Interviewer: A tyrosine on one of the target's helices sits against both chains of the starting antibody Fv. The target is an XRE family transcriptional regulator from Limosilactobacillus reuteri.

Target: MSKISNYLRNRRKELNMNQTQVAKQIKTSNRAISRHESGKRIPKLEALLEYSKIYHVSIYKLVDLRIEDIKEGETNDVNKNS

Starting binder: VH: QVQLQESGPGLVKPSETLSLTCTVSGFSVSTSFWHWVRQAPGKGLEWLGVIIFGELTDYNTPFTSRLTISVDTSKNQFSLKLSSVTAADTAVYYCARGWNYGDSHWGQGTLVTVSS VL: EIVLTQSPDFQSVTPKEKVTITCRASQSVDNYLHWYQQKPDQSPKLLIKHASTLASGIPSRFSGSGSGTDFTLTINSLEAEDAATYYCQQSNFSPLTFGQGTKLEIK

Folding the sequences together gives this model.
């Protein structure tokens, strides 16, 4: 489970929102929210901006979590772009 | 190595627009996190905003109506425009790269004075 | 807006001693708390990122600890060059905010 997917799921629950409420506010489908939260899809940057507005968290944090997930993959493949 | 340098007028008249440019070398402005931070004389640091990957912006709440951060990829620069300035906007302005792809890098800072 | 409150505002310390600076957040910022050093007439320099990770090139006498709301910057054996103002900064919530600063002087 990725750091961004865990964060998005937990933050939604902290705010007492269901996936339908979030999908409606950011004008996307429940399936998209579910895939973001399960780690089956990495949210695009535009989606992260909408999450930051709804969840009252910095876009900096959301993008940083996404980058940390990428760095974890790069650490496992340290010679990928050497 | 990554270097940042602020440039722009050091004196701006009240009600006008403060405009600064940060020239980046050693790294692409289209990647990473690029911040503007200011410090009024004798005061602490105040975050103004960030532009991320040359596209996404986030601004400190008091500045959302007056502040624009943008990039010029052809010159590898990012810029700040702050409209309707007053004496309260007098400060040293810093541009900075966030630490997400390594350590943080800061420009030397430039003093901007708002005075008639 | 997350308020970061540093303690103390000012401290005069003897070289070689241990110095502790605290930062308290008005709400949990998880580990999204960073420490900067600023010497007179210089730009800030990152010391610690994500509460406890030492930035590259920073001497090991600097360390950070904490999570949530209570954070500490420690200088284990103070050196004269450590005279500066220290700021904590959080990046968990927008807007990003800094503490009010802690000024260290050498006596």
């Amino acid at each position: 489970m990725s750091k961004i997917s865990n964060y998005l799921r937990n933050r939604r629950k902290e705010l007492n929102m269901n996936q339908t409420q979030v999908a409606k506010q950011i004008k996307t489908s429940n399936r998209a929210i579910s895939r973001h939260e399960s780690g089956k899809r990495i949210p695009k940057l535009e989606a992260l901006l909408e999450y930051s507005k709804i969840y009252h968290v910095s876009i900096y944090k959301l993008v940083d979590l996404r980058i940390e997930d990428i760095k974890e993959g790069e650490t496992n493949d340290v010679n990928k772009n050497s | 190595q990554v270097q940042l340098q602020e440039s722009g007028p050091g004196l701006v008249k009240p009600s006008e627009t403060l405009s600064l440019t940060c020239t980046v070398s050693g790294f692409s402005v289209s990647t990473s996190f690029w911040h503007w931070v200011r410090q009024a004389p004798g005061k602490g640091l105040e975050w103004l905003g960030v532009i991320i990957f040359g596209e996404l912006t986030d601004y400190n709440t008091p500045f959302t109506s007056r502040l624009t951060i943008s990039v010029d990829t052809s010159k590898n620069q990012f810029s700040l425009k702050l409209s309707s300035v007053t004496a309260a906007d007098t400060a040293v302005y810093y541009c900075a790269r966030g630490w997400n792809y390594g350590d943080s890098h800061w420009g030397q800072g430039t003093l901007v004075t708002v005075s008639s | 807006e997350i308020v970061l409150t540093q303690s103390p505002d000012f401290q005069s310390v003897t070289p070689k001693e241990k110095v502790t600076i605290t930062c308290r957040a008005s709400q949990s910022v998880d580990n999204y708390l960073h420490w900067y050093q600023q010497k007179p007439d210089q730009s800030p320099k990152l010391l610690i990122k994500h509460a406890s990770t030492l930035a590259s090139g920073i001497p090991s006498r600097f360390s950070g600890s904490g999570s949530g709301t209570d954070f500490t910057l420690t200088i284990n054996s103070l050196e004269a060059e450590d005279a500066a103002t220290y700021y904590c900064q959080q990046s968990n919530f927008s807007p990003l905010t800094f503490g009010q600063g802690t000024k260290l002087e050498i006596k």

How are variants judged?

Designer: Every verdict on binding comes from a computed assessment of a modelled structure, with nothing measured. Each variant is compared with the baseline, the best design so far. Numbering is sequential along each chain, and binder residues are marked heavy or light.

Interviewer: Take G to D at heavy position 98, in CDR-H3, where glycine grazes that tyrosine, target Y60. How does the variant compare in affinity?

Designer: It is predicted to match the baseline closely and is not kept. Aspartate also only grazes Y60, although backbone hydrogen bonds appear elsewhere, to target K53 and H56.

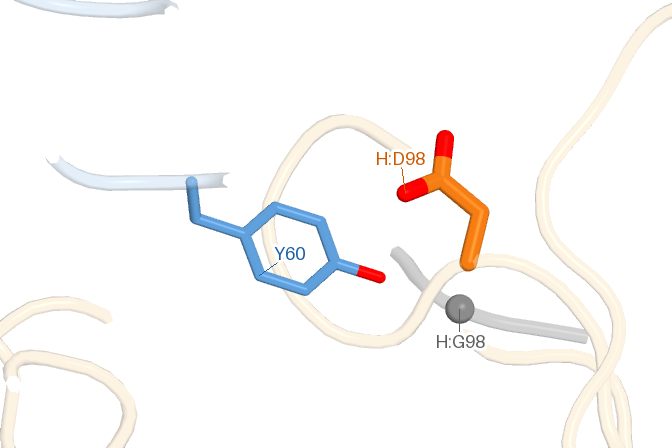
G to D at heavy position 98 beside target Y60, with the old residue gray, the new orange and the target blue. Throughout, dashed lines are the polar contacts of just the one model drawn; the text follows the consensus of the predictions, so the two can differ.

Interviewer: Heavy G102 has no stable contact. Is G to R at position 102 harmful or helpful?

Designer: Roughly neutral in the prediction, so glycine stays. Arginine only brushes target I67, probably too lightly to matter.

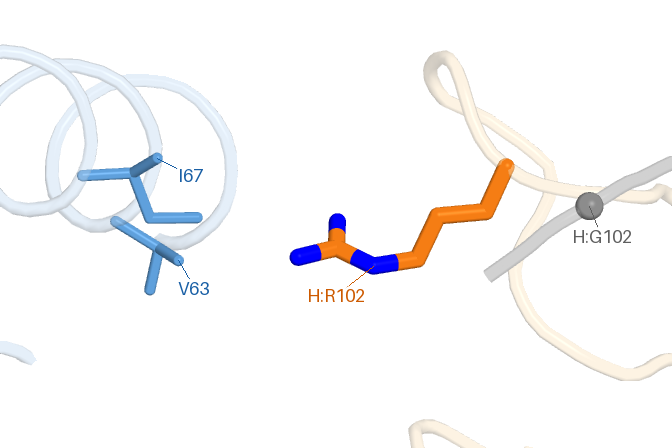
G to R at heavy position 102, with target V63 and I67.

Interviewer: Light Y32, in CDR-L1, lies against target K61 and D64, hydrogen bonding to the latter. Where does Y to L at position 32 rank?

Designer: Below the baseline in predicted binding. No reliable pose emerges, so blaming the missing ring or hydroxyl is only an inference.

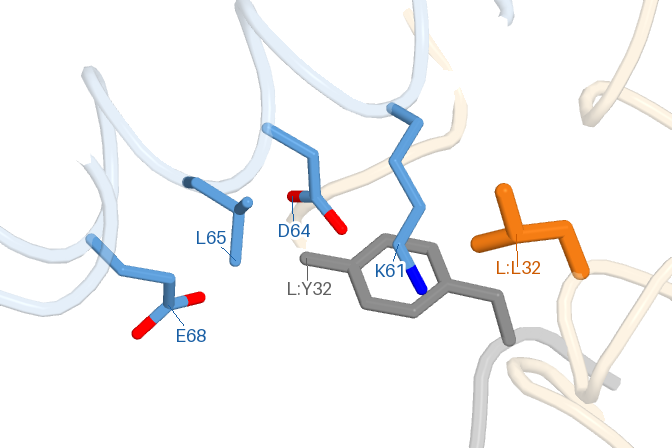
Y to L at light position 32, with target K61 and D64.

Interviewer: Heavy W99 just reaches target Y60. Is binding lower or higher after W to L at position 99?

Designer: Predicted binding is lower. The variant cannot be placed with confidence, and tryptophan's faint contact does not explain the loss.

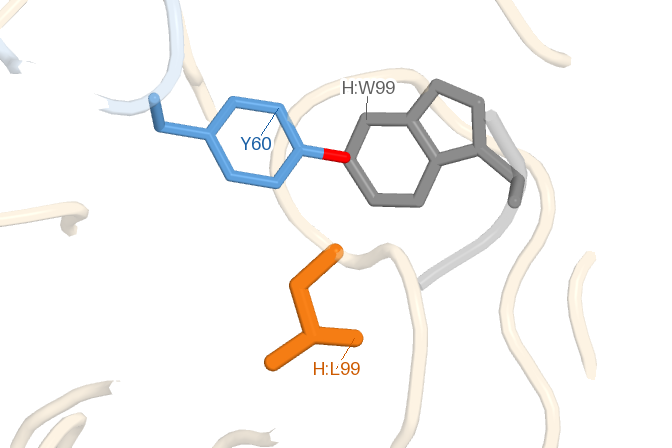
W to L at heavy position 99, with target Y60.

Interviewer: Heavy D58 has no settled partner, while light Y32 meets target K61 and D64. How does D to Y at heavy position 58 with Y to S at light position 32 compare?

Designer: It is predicted to fall short, leaving the starting design as baseline. The pose is uncertain, and neither replacement can be blamed alone.

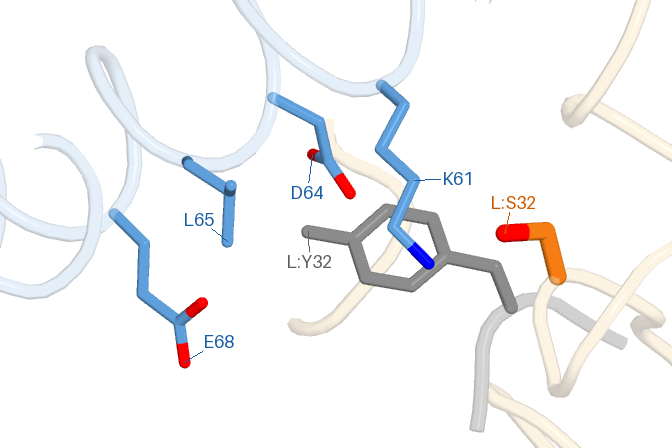
Y to S at light position 32, with target K61 and D64.

Interviewer: In CDR-L3, light F93 skims target R11, H56, V57 and S58, and light L96 rests on Y60. Are F to L at position 93 and L to F at position 96 together harmful or helpful?

Designer: Helpful, by prediction, and both enter the baseline. Light L93 meets target H56, light F96 lies against Y60, and the pose shifts. Heavy D58 gains contact with target L49 and a salt bridge to K53, while light D30 loses its bridge to target K61, and heavy H35 and I52 lose packing. Aromatic pairing at Y60 may favor the new seating, but the replacements cannot be separated.

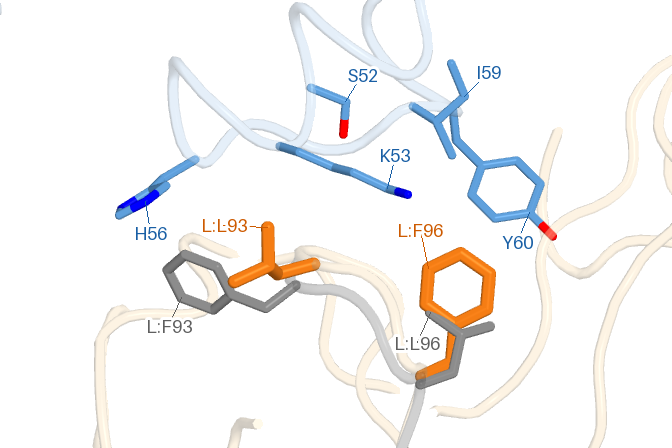
F to L at light position 93 and L to F at light position 96, with target H56, I59 and Y60.

Interviewer: Heavy F33, in CDR-H1, covers target I59, Y60 and V63. How should F to L at position 33 be ranked?

Designer: Below the baseline, as modelled. Leucine keeps Y60 and V63 and reaches I67, but loses I59, and heavy N100 leaves Y60. The broader ring probably fills this hydrophobic patch better.

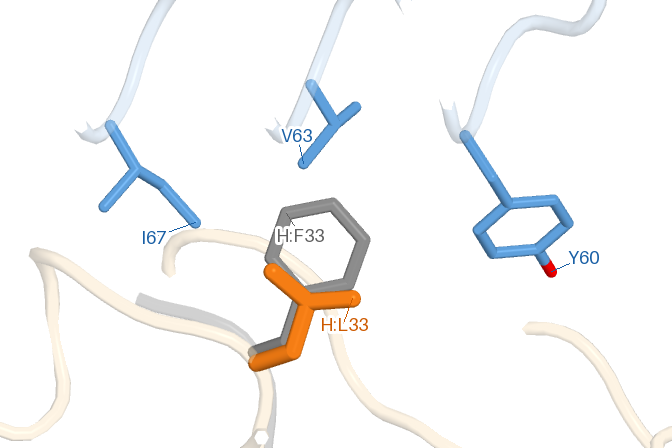
F to L at heavy position 33, with target Y60, V63 and I67.

Interviewer: Heavy I52, in CDR-H2, lightly touches target L45. Does binding fall or rise with I to V at position 52?

Designer: It is expected to fall. Valine touches L45 just as lightly, but the salt bridge to target K53 and a backbone hydrogen bond to S58 disappear. Isoleucine may support the fit indirectly.

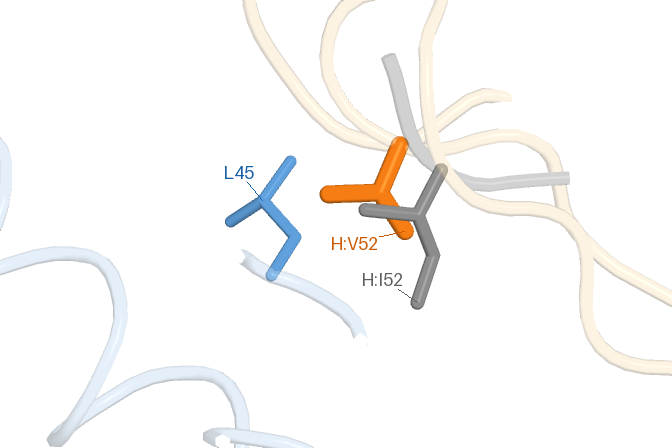
I to V at heavy position 52, with target L45.

Interviewer: Heavy F53 sits against target L45 and V63. How does F to L at position 53 compare?

Designer: Computed affinity is about the same, and phenylalanine stays. Leucine holds only L45, which suggests a smaller hydrophobic side chain suffices here.

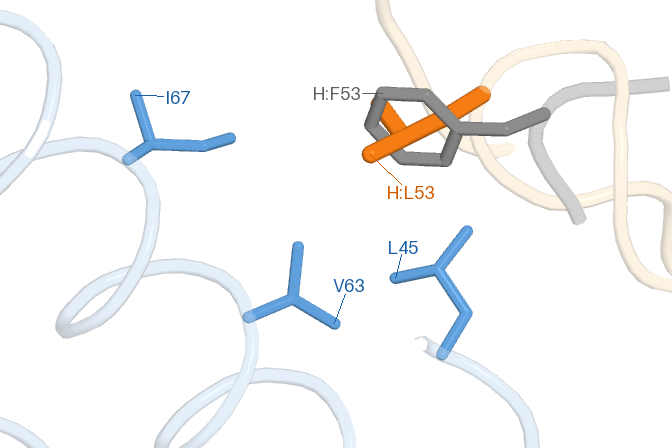
F to L at heavy position 53, with target L45, V63 and I67.

Interviewer: Heavy D58 contacts target L49 and pairs with K53. Does D to Y at position 58, alone, harm or help?

Designer: The predicted harm is large. Tyrosine lies against both residues but cannot form the salt bridge. Neutral bulk seems a poor substitute for a small acid beside that lysine.

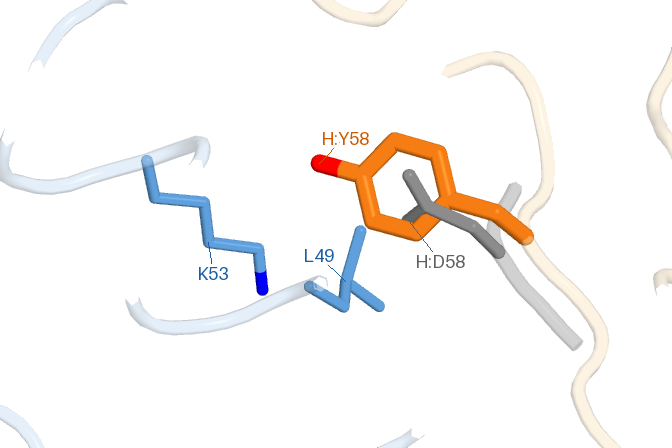
D to Y at heavy position 58, with target L49 and K53.

Interviewer: Heavy L56 nestles among target L45, E46 and L49. Where does L to E at position 56 rank?

Designer: Below the baseline in the prediction. Glutamate loses L49 and brings negative charge close to E46, so repulsion and poorer hydrophobic cover are likely causes.

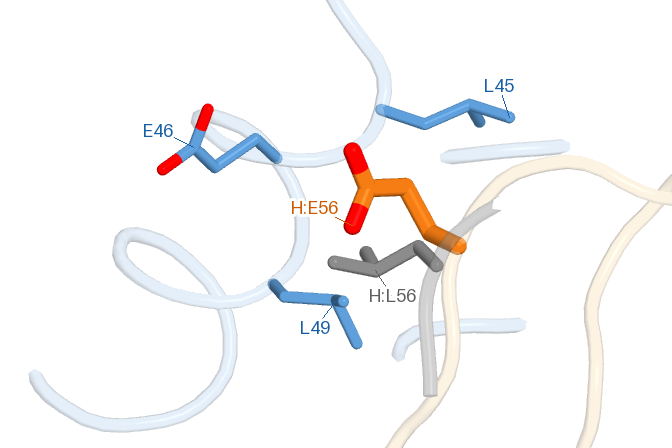
L to E at heavy position 56, with target L45, E46 and L49.

Interviewer: Heavy G98 still only grazes target Y60. Is binding lower or higher after G to N at position 98?

Designer: Higher, as computed, and asparagine is carried forward. It makes a hydrogen bond with Y60 involving the backbone, and heavy W99 gains target I67. These plausibly outweigh light L93 losing its hold on target H56.

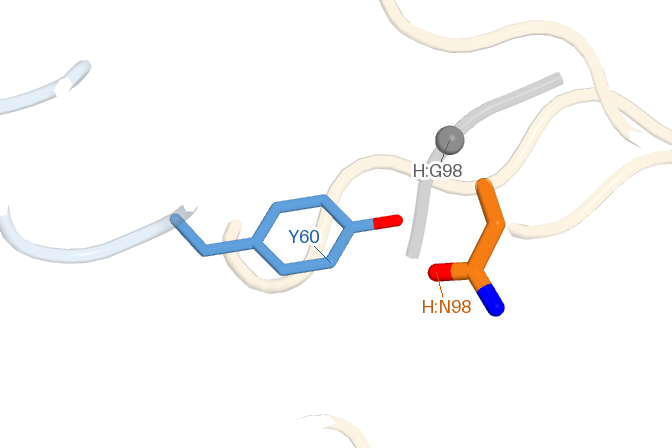
G to N at heavy position 98, with target Y60.

Interviewer: Given that bond to target Y60, how does N to D at heavy position 98 compare?

Designer: It is predicted to outperform the baseline and takes its place. Aspartate both hydrogen bonds to Y60 and presses against it, and a carboxylate is a good acceptor. Since aspartate makes no difference in the starting design, its value probably depends on the shifted pose.

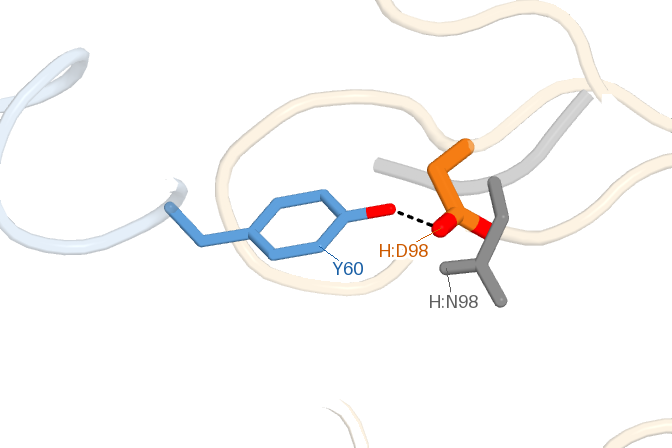
N to D at heavy position 98, with target Y60.

Interviewer: Light S94 makes no lasting contact. Is S to L at position 94 harmful or helpful?

Designer: Harmful in the model. Leucine scarcely reaches target L49 and I59. Heavy E55 loses target L45 while heavy N100 gains Y60, so the contacts offer no clear explanation.

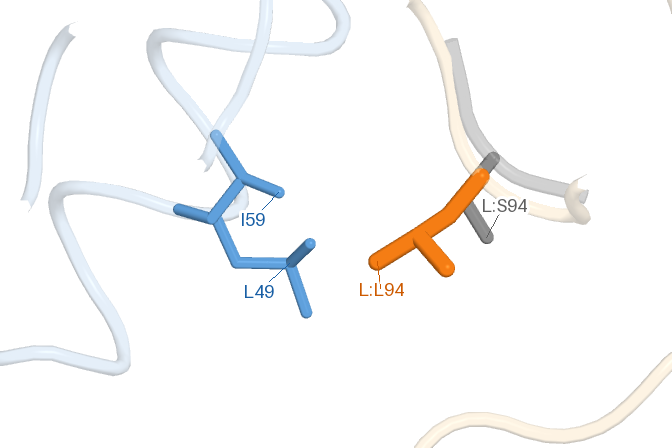
S to L at light position 94, with target L49 and I59.

Interviewer: Heavy I52 brushes target L45 and I59, heavy Y101 has no regular partner, and light Y32 rests on target S58. How do I to L at heavy position 52, Y to R at heavy position 101 and Y to Q at light position 32 rank together?

Designer: Below the baseline in expected binding, so none is kept. Leucine and glutamine preserve the old contacts, and arginine forms a salt bridge with target D64. However, heavy F53 loses target I67, and light N92 loses its hydrogen bond to target S58. The new bridge apparently cannot compensate, though no single cause is isolated.

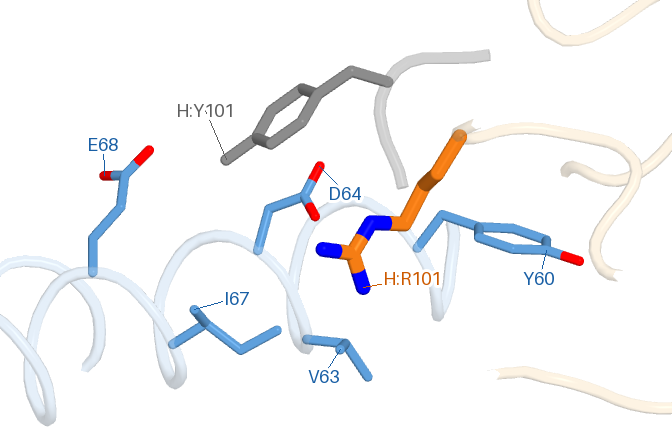
Y to R at heavy position 101, with target Y60, D64 and I67.

Interviewer: Heavy W99 and G102 now lack stable contacts, and light N92 hydrogen bonds to the backbone of target S58. Is binding lower or higher with W to Y at heavy position 99, G to D at heavy position 102 and N to Q at light position 92?

Designer: Predicted binding is higher, and all three are kept. Heavy Y99 settles on target I67, while heavy D102 finds no consistent partner. The longer light Q92 bonds to the backbone of target H56 and touches V57. Heavy N100 gains target Y60, and heavy D58 loses its salt bridge. Added packing may explain the gain, but credit belongs to the group.

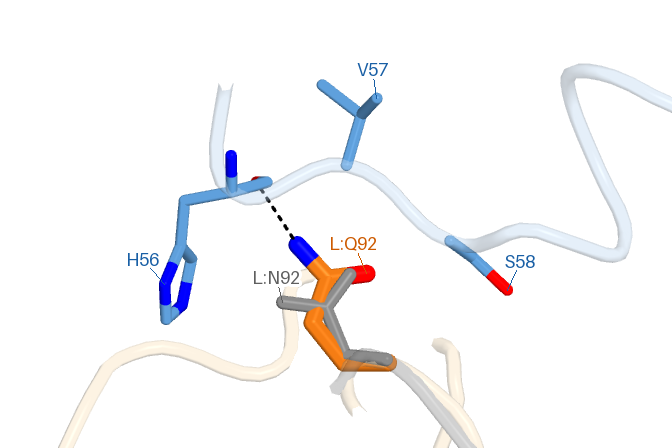
N to Q at light position 92, with target H56, V57 and S58.

Interviewer: Which design is best overall?

Designer: That one, with a confidently modelled interface and predicted binding far better than at the start. It carries heavy D98, Y99 and D102, and light Q92, L93 and F96.

Final binder: VH: QVQLQESGPGLVKPSETLSLTCTVSGFSVSTSFWHWVRQAPGKGLEWLGVIIFGELTDYNTPFTSRLTISVDTSKNQFSLKLSSVTAADTAVYYCARDYNYDDSHWGQGTLVTVSS VL: EIVLTQSPDFQSVTPKEKVTITCRASQSVDNYLHWYQQKPDQSPKLLIKHASTLASGIPSRFSGSGSGTDFTLTINSLEAEDAATYYCQQSQLSPFTFGQGTKLEIK

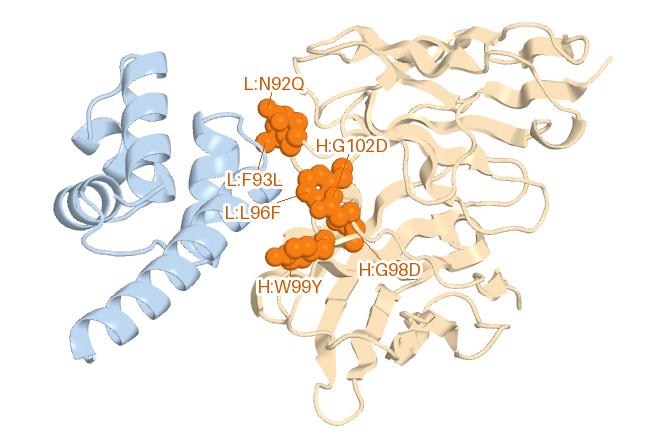
The final complex, with the target pale blue, the binder pale orange and side chains that differ from the start as orange spheres.

Interviewer: What does this target want from a binder?

Designer: The predictions favor surrounding target Y60 with rings, from heavy F33, heavy Y101 and light F96, and with hydrogen bonds, from heavy H35 and D98. Target L45, L49, V63 and I67 suit hydrophobic cover from heavy L56, F53 and Y99, with leucine tolerated at heavy 53. Polar links complete the site: light S91 and Q92 to target S58 and H56, and heavy N100 to target D64.

They also favor keeping light Y32, heavy I52 and a small acid at heavy 58, although its salt bridge is absent from the final model. They disfavor negative charge beside target E46, tyrosine at heavy 58, leucine at light 94, and trading the rings at heavy 33, heavy 99 or light 32 for leucine.